Biochemist: What surface does the binder cover?

Structural biologist: A largely helical face of a protein from the toxin-antitoxin system antitoxin component family, found in Ectothiorhodospiraceae, with a hydrophobic patch bordered by charged residues. The structures and outcomes we discuss are computed: plausible, but unconfirmed by experiment.

Biochemist: The target reads: MKMESQSELGAELAYYLGDLESRELVALQWGDWAALHRLTEQGVAARHAARMRSRVSASVFDRCVMPRTTLQSKAPSARLSTLQSERAVRVAHIYALATRAFGDRDRGSAWLQRANAALDGNAPSDLLTNEAGARCIEQLLGRLEHGVAA

The starting minibinder, which receives every change, reads: SSEGNKIDIDDYLEALFEKLGIEDEDVRKEIARELMRQGKKFGAGLAVEEADGKRVFKFPSEEDMARFLREFVKAVKKIVEKHEEEEEEQ

Folding the sequences together gives this model.
Amino acid sequence: MKMESQSELGAELAYYLGDLESRELVALQWGDWAALHRLTEQGVAARHAARMRSRVSASVFDRCVMPRTTLQSKAPSARLSTLQSERAVRVAHIYALATRAFGDRDRGSAWLQRANAALDGNAPSDLLTNEAGARCIEQLLGRLEHGVAA
Amino acid sequence: SSEGNKIDIDDYLEALFEKLGIEDEDVRKEIARELMRQGKKFGAGLAVEEADGKRVFKFPSEEDMARFLREFVKAVKKIVEKHEEEEEEQ
């Protein structure tokens, strides 16, 4: 279970964050979470953020990571700030967890963007503007994945 | 090093060997053979698409690549465990 869950998460993070360097991909596959810290220190490349924007809804990206015009002003190889990179990693991580919980990328993404009664009618993606919200969604996904209140 | 459905084979293996501290050439060859086997199992095509002549797996979809990555990690762990047990018995 844990080994399978980590390899699935690494693959999904690569999907949302764009081209991970081989070292970062391998690190995530073997549970070296410091790889995400190193990515935020180095900065996510603007081309990878643009790819992520197309992979999550543009509204979620613009609201949770950075405005579209800010992203558009960057050369593809330019690095996002540490703060922007942390926000990008946070969104990518939650989307990856949703894919794992539902076993399907489209279903996970749809669930994140749909109004949810457990969240007083807010979509889970509405909570991704800060870490407390992300932890709330992470907990809810954990309950769904293990069959609690399915 | 990937575009969501592509893996640079040599870069990935080098990163893997470095991360796991694998120096034994027989173990490295076994892992490399397993990577090729699992890649073909999940439908990867082998291509030389980079200007620098590097070998790349191209999967039919990102989902196939995700399944490959999951299964390959399991296979690598079994190979490593087998060789550690053999060394302890010697």

What happens with Tyr12 to Leu plus Arg70 to Lys?

Structural biologist: Tyr12, in the binder's first helix, lies against target Leu25, Val26 and Gln29, hydrogen bonding to the last. Arg70, in its third helix, pairs with target Glu8. The mutant ranks far worse, with no reliable pose. Lysine keeps the charge, so I suspect the lost ring and hydroxyl.

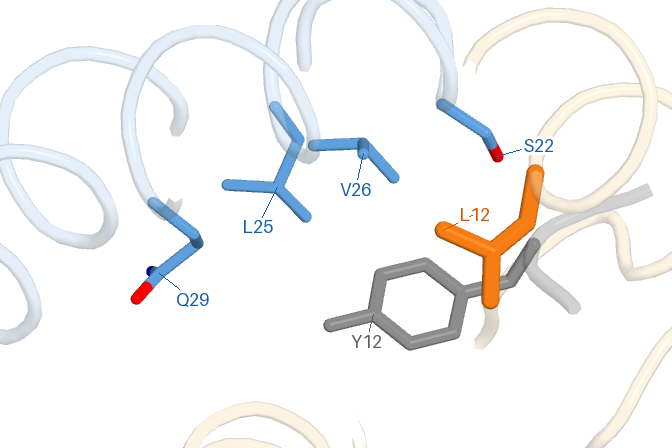
Tyr12 to Leu near target Leu25, Val26 and Gln29, with the old side chain gray, the new orange and target residues blue. The close-ups each come from a single predicted structure, whose polar contacts are dashed; the text follows the consensus of the predictions, so the two can differ.

Biochemist: Glu18 to Asp?

Structural biologist: Glu18, in the first helix, forms a salt bridge with target Arg23. The ranking hardly moves. The shorter aspartate makes no lasting contact, suggesting the bridge is dispensable.

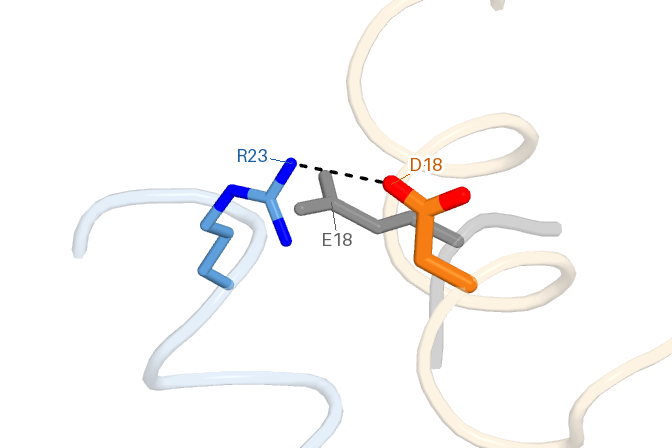
Glu18 to Asp beside target Arg23.

Biochemist: Val73 to Thr?

Structural biologist: Val73, in the third helix, rests on target Gln29 and Trp30. Predicted binding is essentially unchanged. Threonine, similar in shape, keeps Trp30, reaches target Ser7 and hydrogen bonds to Gln29, perhaps just offsetting its greater polarity.

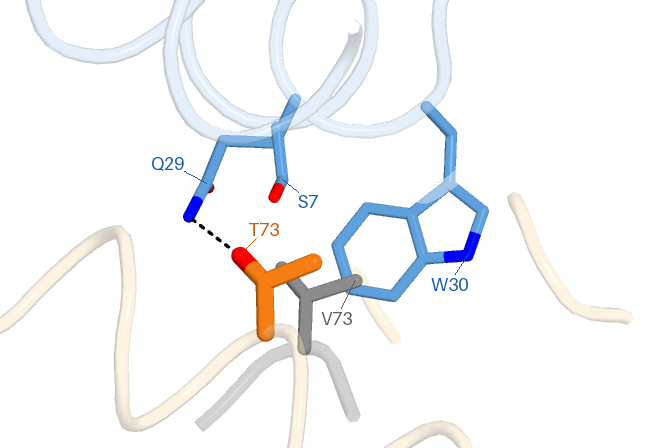
Val73 to Thr among target Ser7, Gln29 and Trp30.

Biochemist: Glu3 to Asn with Leu16 to Lys?

Structural biologist: Glu3, in a loop, sits near the like-charged target Asp19, while Leu16, in the first helix, covers target Val26 and Trp30. This is a large predicted loss, and the docking becomes uncertain. A charge on that hydrophobic patch is the likelier cause.

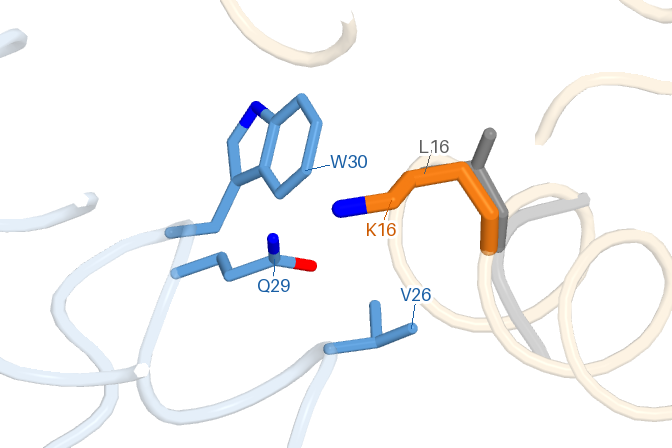
Leu16 to Lys, laid onto the earlier pose, near target Val26 and Trp30.

Biochemist: What about Leu16 to Met and Glu18 to Lys?

Structural biologist: Leu16 contacts target Val26 and Trp30, and Glu18 pairs with Arg23. The combination is predicted to destabilize the complex severely, and no convincing pose emerges. Lysine could repel Arg23, or flexible methionine could fit poorly.

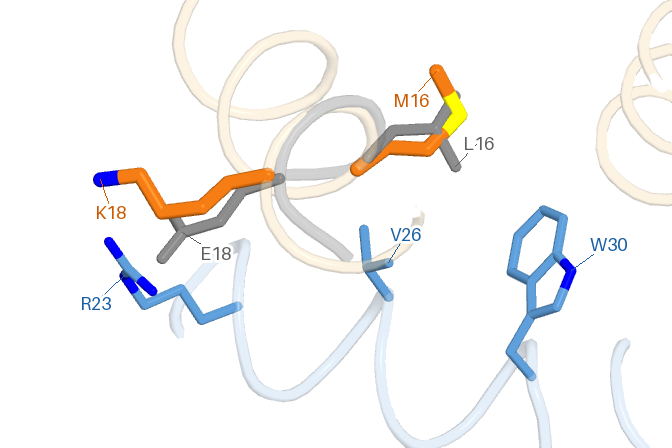
Leu16 to Met and Glu18 to Lys, laid onto the earlier pose, near target Arg23, Val26 and Trp30.

Biochemist: And isoleucine replacing both Tyr12 and Leu69?

Structural biologist: Both touch target Leu25, Leu69 from the third helix, and Tyr12 also meets Val26 and Gln29. This is a much poorer predicted binder. Ile69 touches Leu25 and Gln29, but Ile12 reaches only target Ser22 and Val26. The binder's Ala15 and Lys19 both leave Val26, so the first helix probably sits less well.

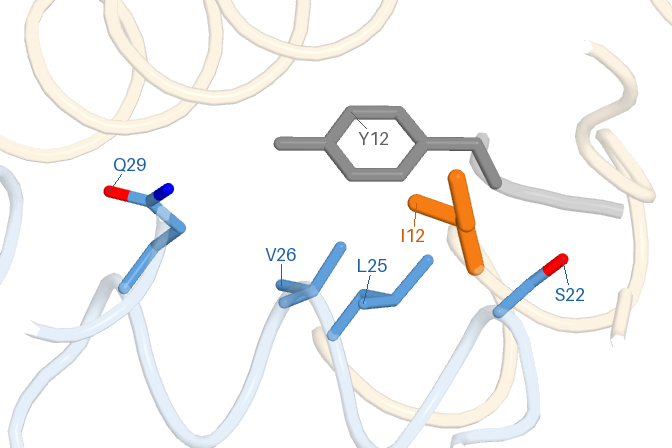
Tyr12 to Ile near target Ser22, Leu25, Val26 and Gln29.

Biochemist: Glu18 to Lys together with Lys77 to Tyr?

Structural biologist: Glu18 bridges to target Arg23, and Lys77, in the third helix, leans on target Met3. The mutant ranks far worse and cannot be placed reliably. Charge reversal or the bulky ring could be responsible.

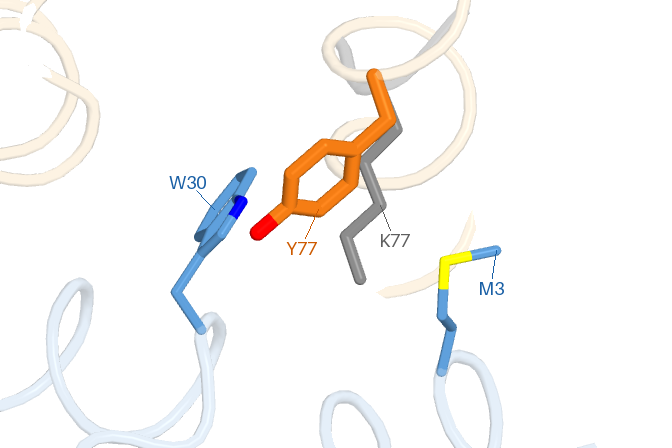
Lys77 to Tyr, laid onto the earlier pose, near target Met3 and Trp30.

Biochemist: Leu16 to Val with Val73 to Pro?

Structural biologist: Both touch target Trp30, with Leu16 also on Val26 and Val73 on Gln29. The pair is predicted to boost binding and becomes the current lead. Both positions keep their partners, Pro73 adds target Ser7, and the backbone of binder Leu69 hydrogen bonds to Gln29. Proline often strains helices, but compact side chains may let this one settle closer. Neither change can be credited alone.

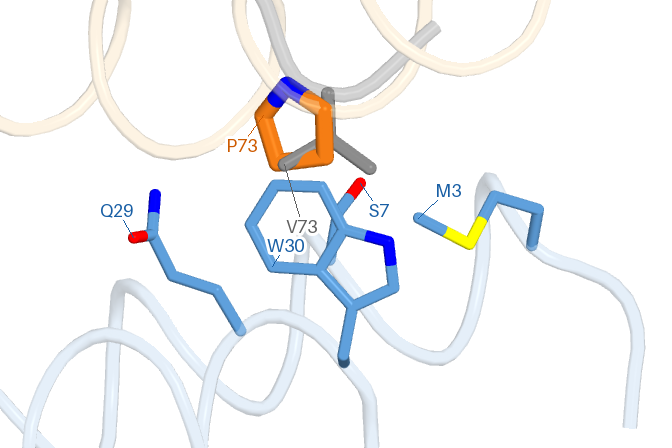
Val73 to Pro among target Met3, Ser7, Gln29 and Trp30.

Biochemist: From there, Tyr12 to Phe and Pro73 to Lys?

Structural biologist: Tyr12 hydrogen bonds to target Gln29, and Pro73 nestles among Ser7, Gln29 and Trp30. The result is a predicted loss. Phe12 keeps target Leu25 and Val26 but loses Gln29, whose backbone Lys73 hydrogen bonds to. The pose shifts, breaking binder Leu69's bond to Gln29 and binder Glu62's bridge to target Arg55. The missing hydroxyl and the long lysine may both contribute.

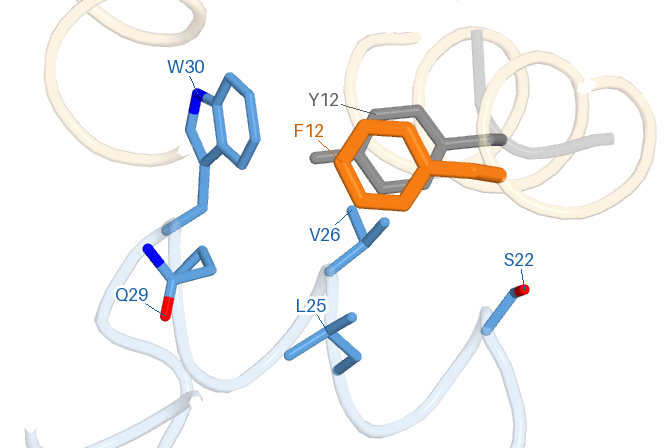
Tyr12 to Phe near target Leu25, Val26 and Gln29.

Biochemist: Glu3 to Asn plus Glu18 to Gln?

Structural biologist: Glu3 only grazes target Asp19, and Glu18 pairs with Arg23. The mutant ranks level with the current lead. Asn3 settles against Asp19, while Gln18 finds no stable partner. Neither charge seems essential, which also points to Lys16 as the cause of the earlier loss involving Asn3.

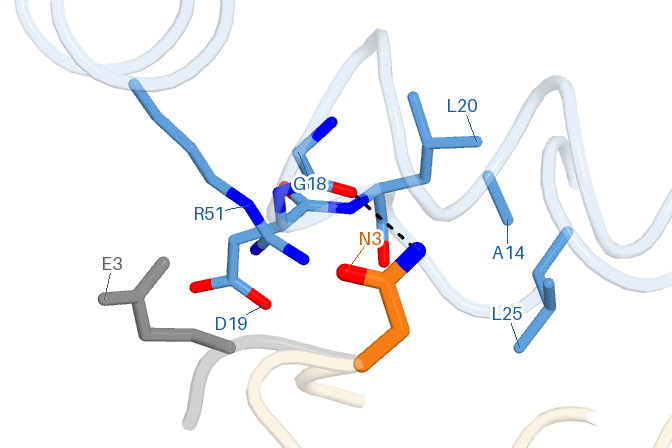
Glu3 to Asn near target Asp19, with the old binder laid onto the new pose.

Biochemist: Asp11 to Tyr and Lys74 to His?

Structural biologist: Asp11, in the first helix, brushes target Ser22, and Lys74, in the third, lies against target Glu4. These changes are predicted to diminish binding sharply, leaving no dependable pose. Tyrosine might crowd the interface, and mostly neutral histidine may suit Glu4 less well.

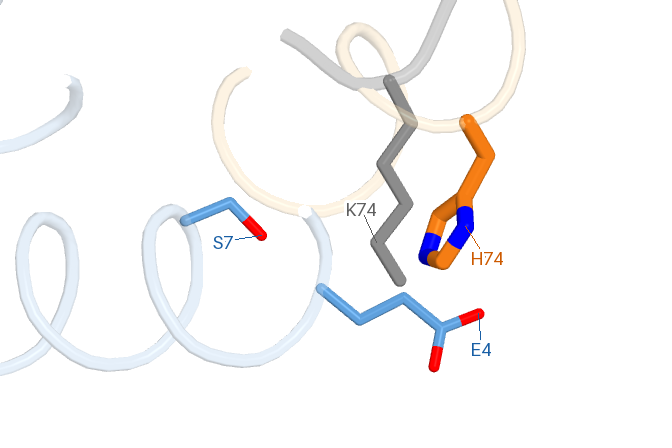
Lys74 to His near target Glu4 and Ser7.

Biochemist: Ala66 to Thr?

Structural biologist: Ala66, in the third helix, scarcely reaches target Ala11 and Arg105. The change is a predicted gain and joins Val16 and Pro73 in the current lead. Threonine packs against both target residues and hydrogen bonds to Arg105, apparently filling a gap that welcomes a polar group.

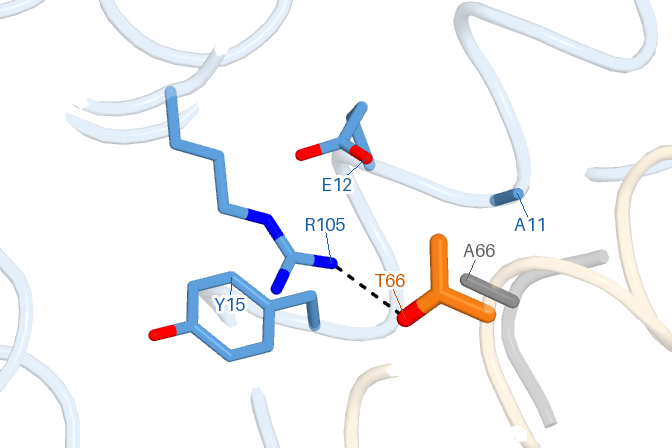
Ala66 to Thr beside target Ala11 and Arg105.

Biochemist: Tyr12 to Leu, paired with Pro73 to Arg?

Structural biologist: They flank target Gln29, with Tyr12 also on Leu25 and Val26, and Pro73 on Ser7 and Trp30. The mutant ranks far below the current lead, without a trustworthy pose. Leucine again removes the ring and hydroxyl, and arginine may be too large for its site.

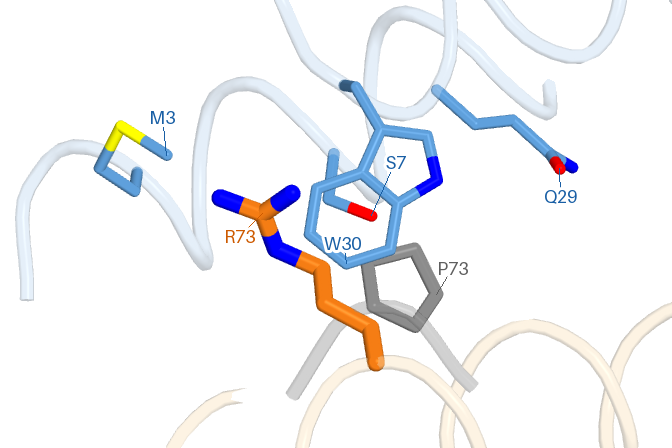
Pro73 to Arg among target Ser7, Gln29 and Trp30.

Biochemist: Glu18 to Lys with Leu69 to Tyr?

Structural biologist: Glu18 pairs with target Arg23, while Leu69 contacts target Ala11, Leu25 and Gln29. This is a poorer predicted binder. Tyr69 keeps the backbone hydrogen bond to Gln29 but stops packing against it, Lys18 has no regular partner, and binder Ala15 leaves Arg23. Repulsion or bulk could explain it, though here a pose survives with Lys18.

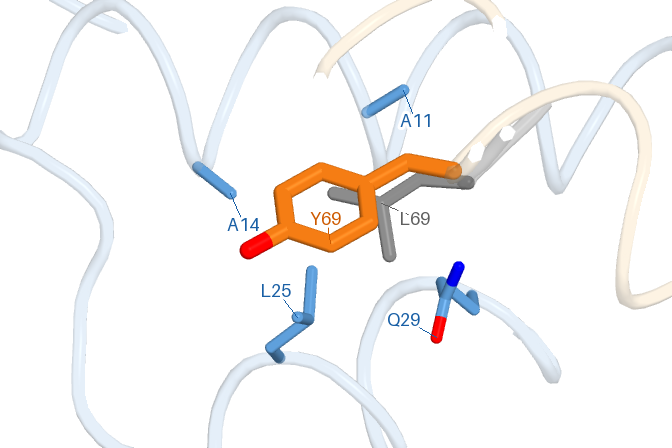
Leu69 to Tyr near target Ala11, Leu25 and Gln29.

Biochemist: Tyr12 to Ala and Leu69 to Asp?

Structural biologist: Both rest on target Leu25 and Gln29. The predicted loss is large, and no credible docking remains. Presumably alanine leaves a hollow while aspartate puts charge against a nonpolar surface.

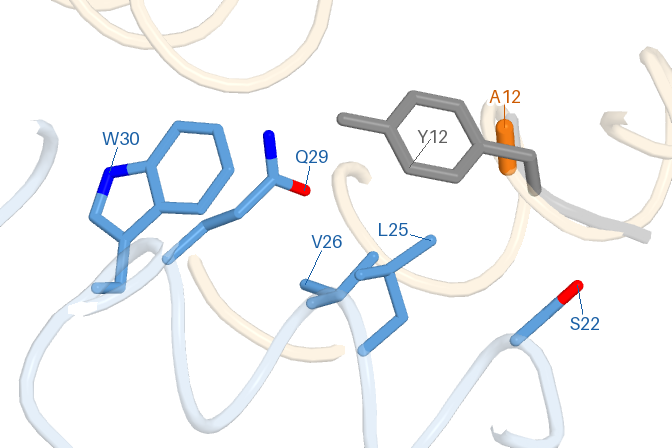
Tyr12 to Ala, laid onto the earlier pose, near target Leu25, Val26 and Gln29.

Biochemist: Leu20 to Tyr plus Glu62 to His?

Structural biologist: Leu20, in the first helix, touches target Trp30. Glu62, in the third, lies on target Tyr15 and bridges to Arg55. The mutant ranks worse. Tyr20 keeps Trp30, and His62 keeps Tyr15 but trades the salt bridge for a hydrogen bond. That trade may be costly, although binder Glu63 gains a bridge to target Arg105, so the contacts don't settle it.

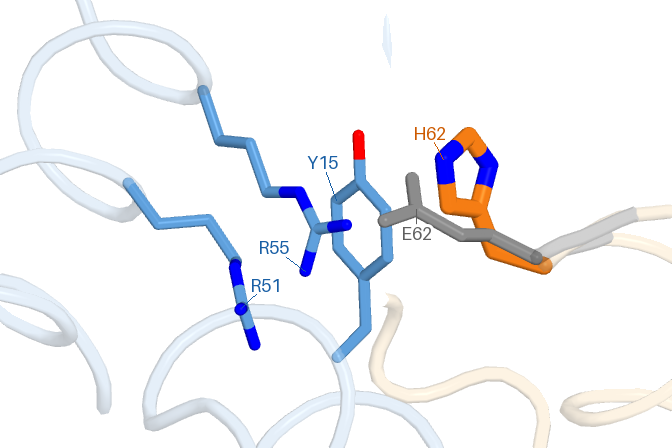
Glu62 to His near target Tyr15, Arg51 and Arg55.

Biochemist: Which design comes out best overall?

Structural biologist: The one carrying Leu16 to Val, Ala66 to Thr and Val73 to Pro. It ranks far better than the start, with a confidently predicted interface: SSEGNKIDIDDYLEAVFEKLGIEDEDVRKEIARELMRQGKKFGAGLAVEEADGKRVFKFPSEEDMTRFLREFPKAVKKIVEKHEEEEEEQ

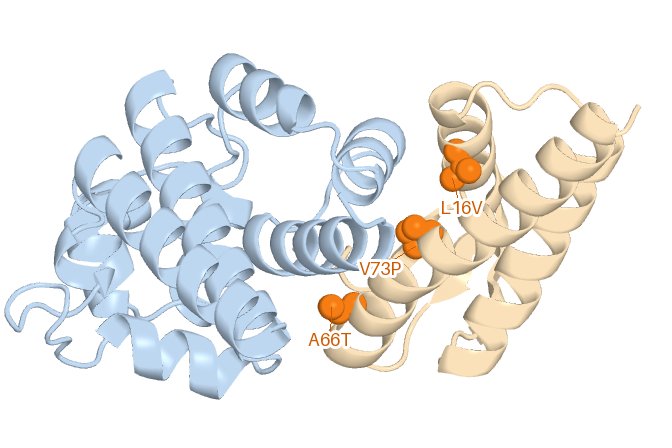
The final complex, with the target pale blue, the binder pale orange and the changed side chains as orange spheres.

Biochemist: So what does this target want from a binder?

Structural biologist: The predictions favor nonpolar cover for target Leu25, Val26 and Trp30, supplied by binder Tyr12, Ala15, Val16, Leu20, Leu69, Pro73 and Val76. Position 12 seems to want tyrosine, offering both a ring and a hydrogen bond to target Gln29: every mutant replacing it ranks worse, though each carries a second change. Compact residues suit 16 and 73, and threonine at 66 engages target Arg105.

Around the rim, the best design keeps Glu62 by target Arg55, Lys19 by Asp32, Arg70 by Glu8 and Lys74 by Glu4, while the acids at binder positions 3 and 18 appear optional. Judging from paired changes, the predictions disfavor charge at 16 or 69, long basic side chains at 73, and lysine at 18, facing target Arg23.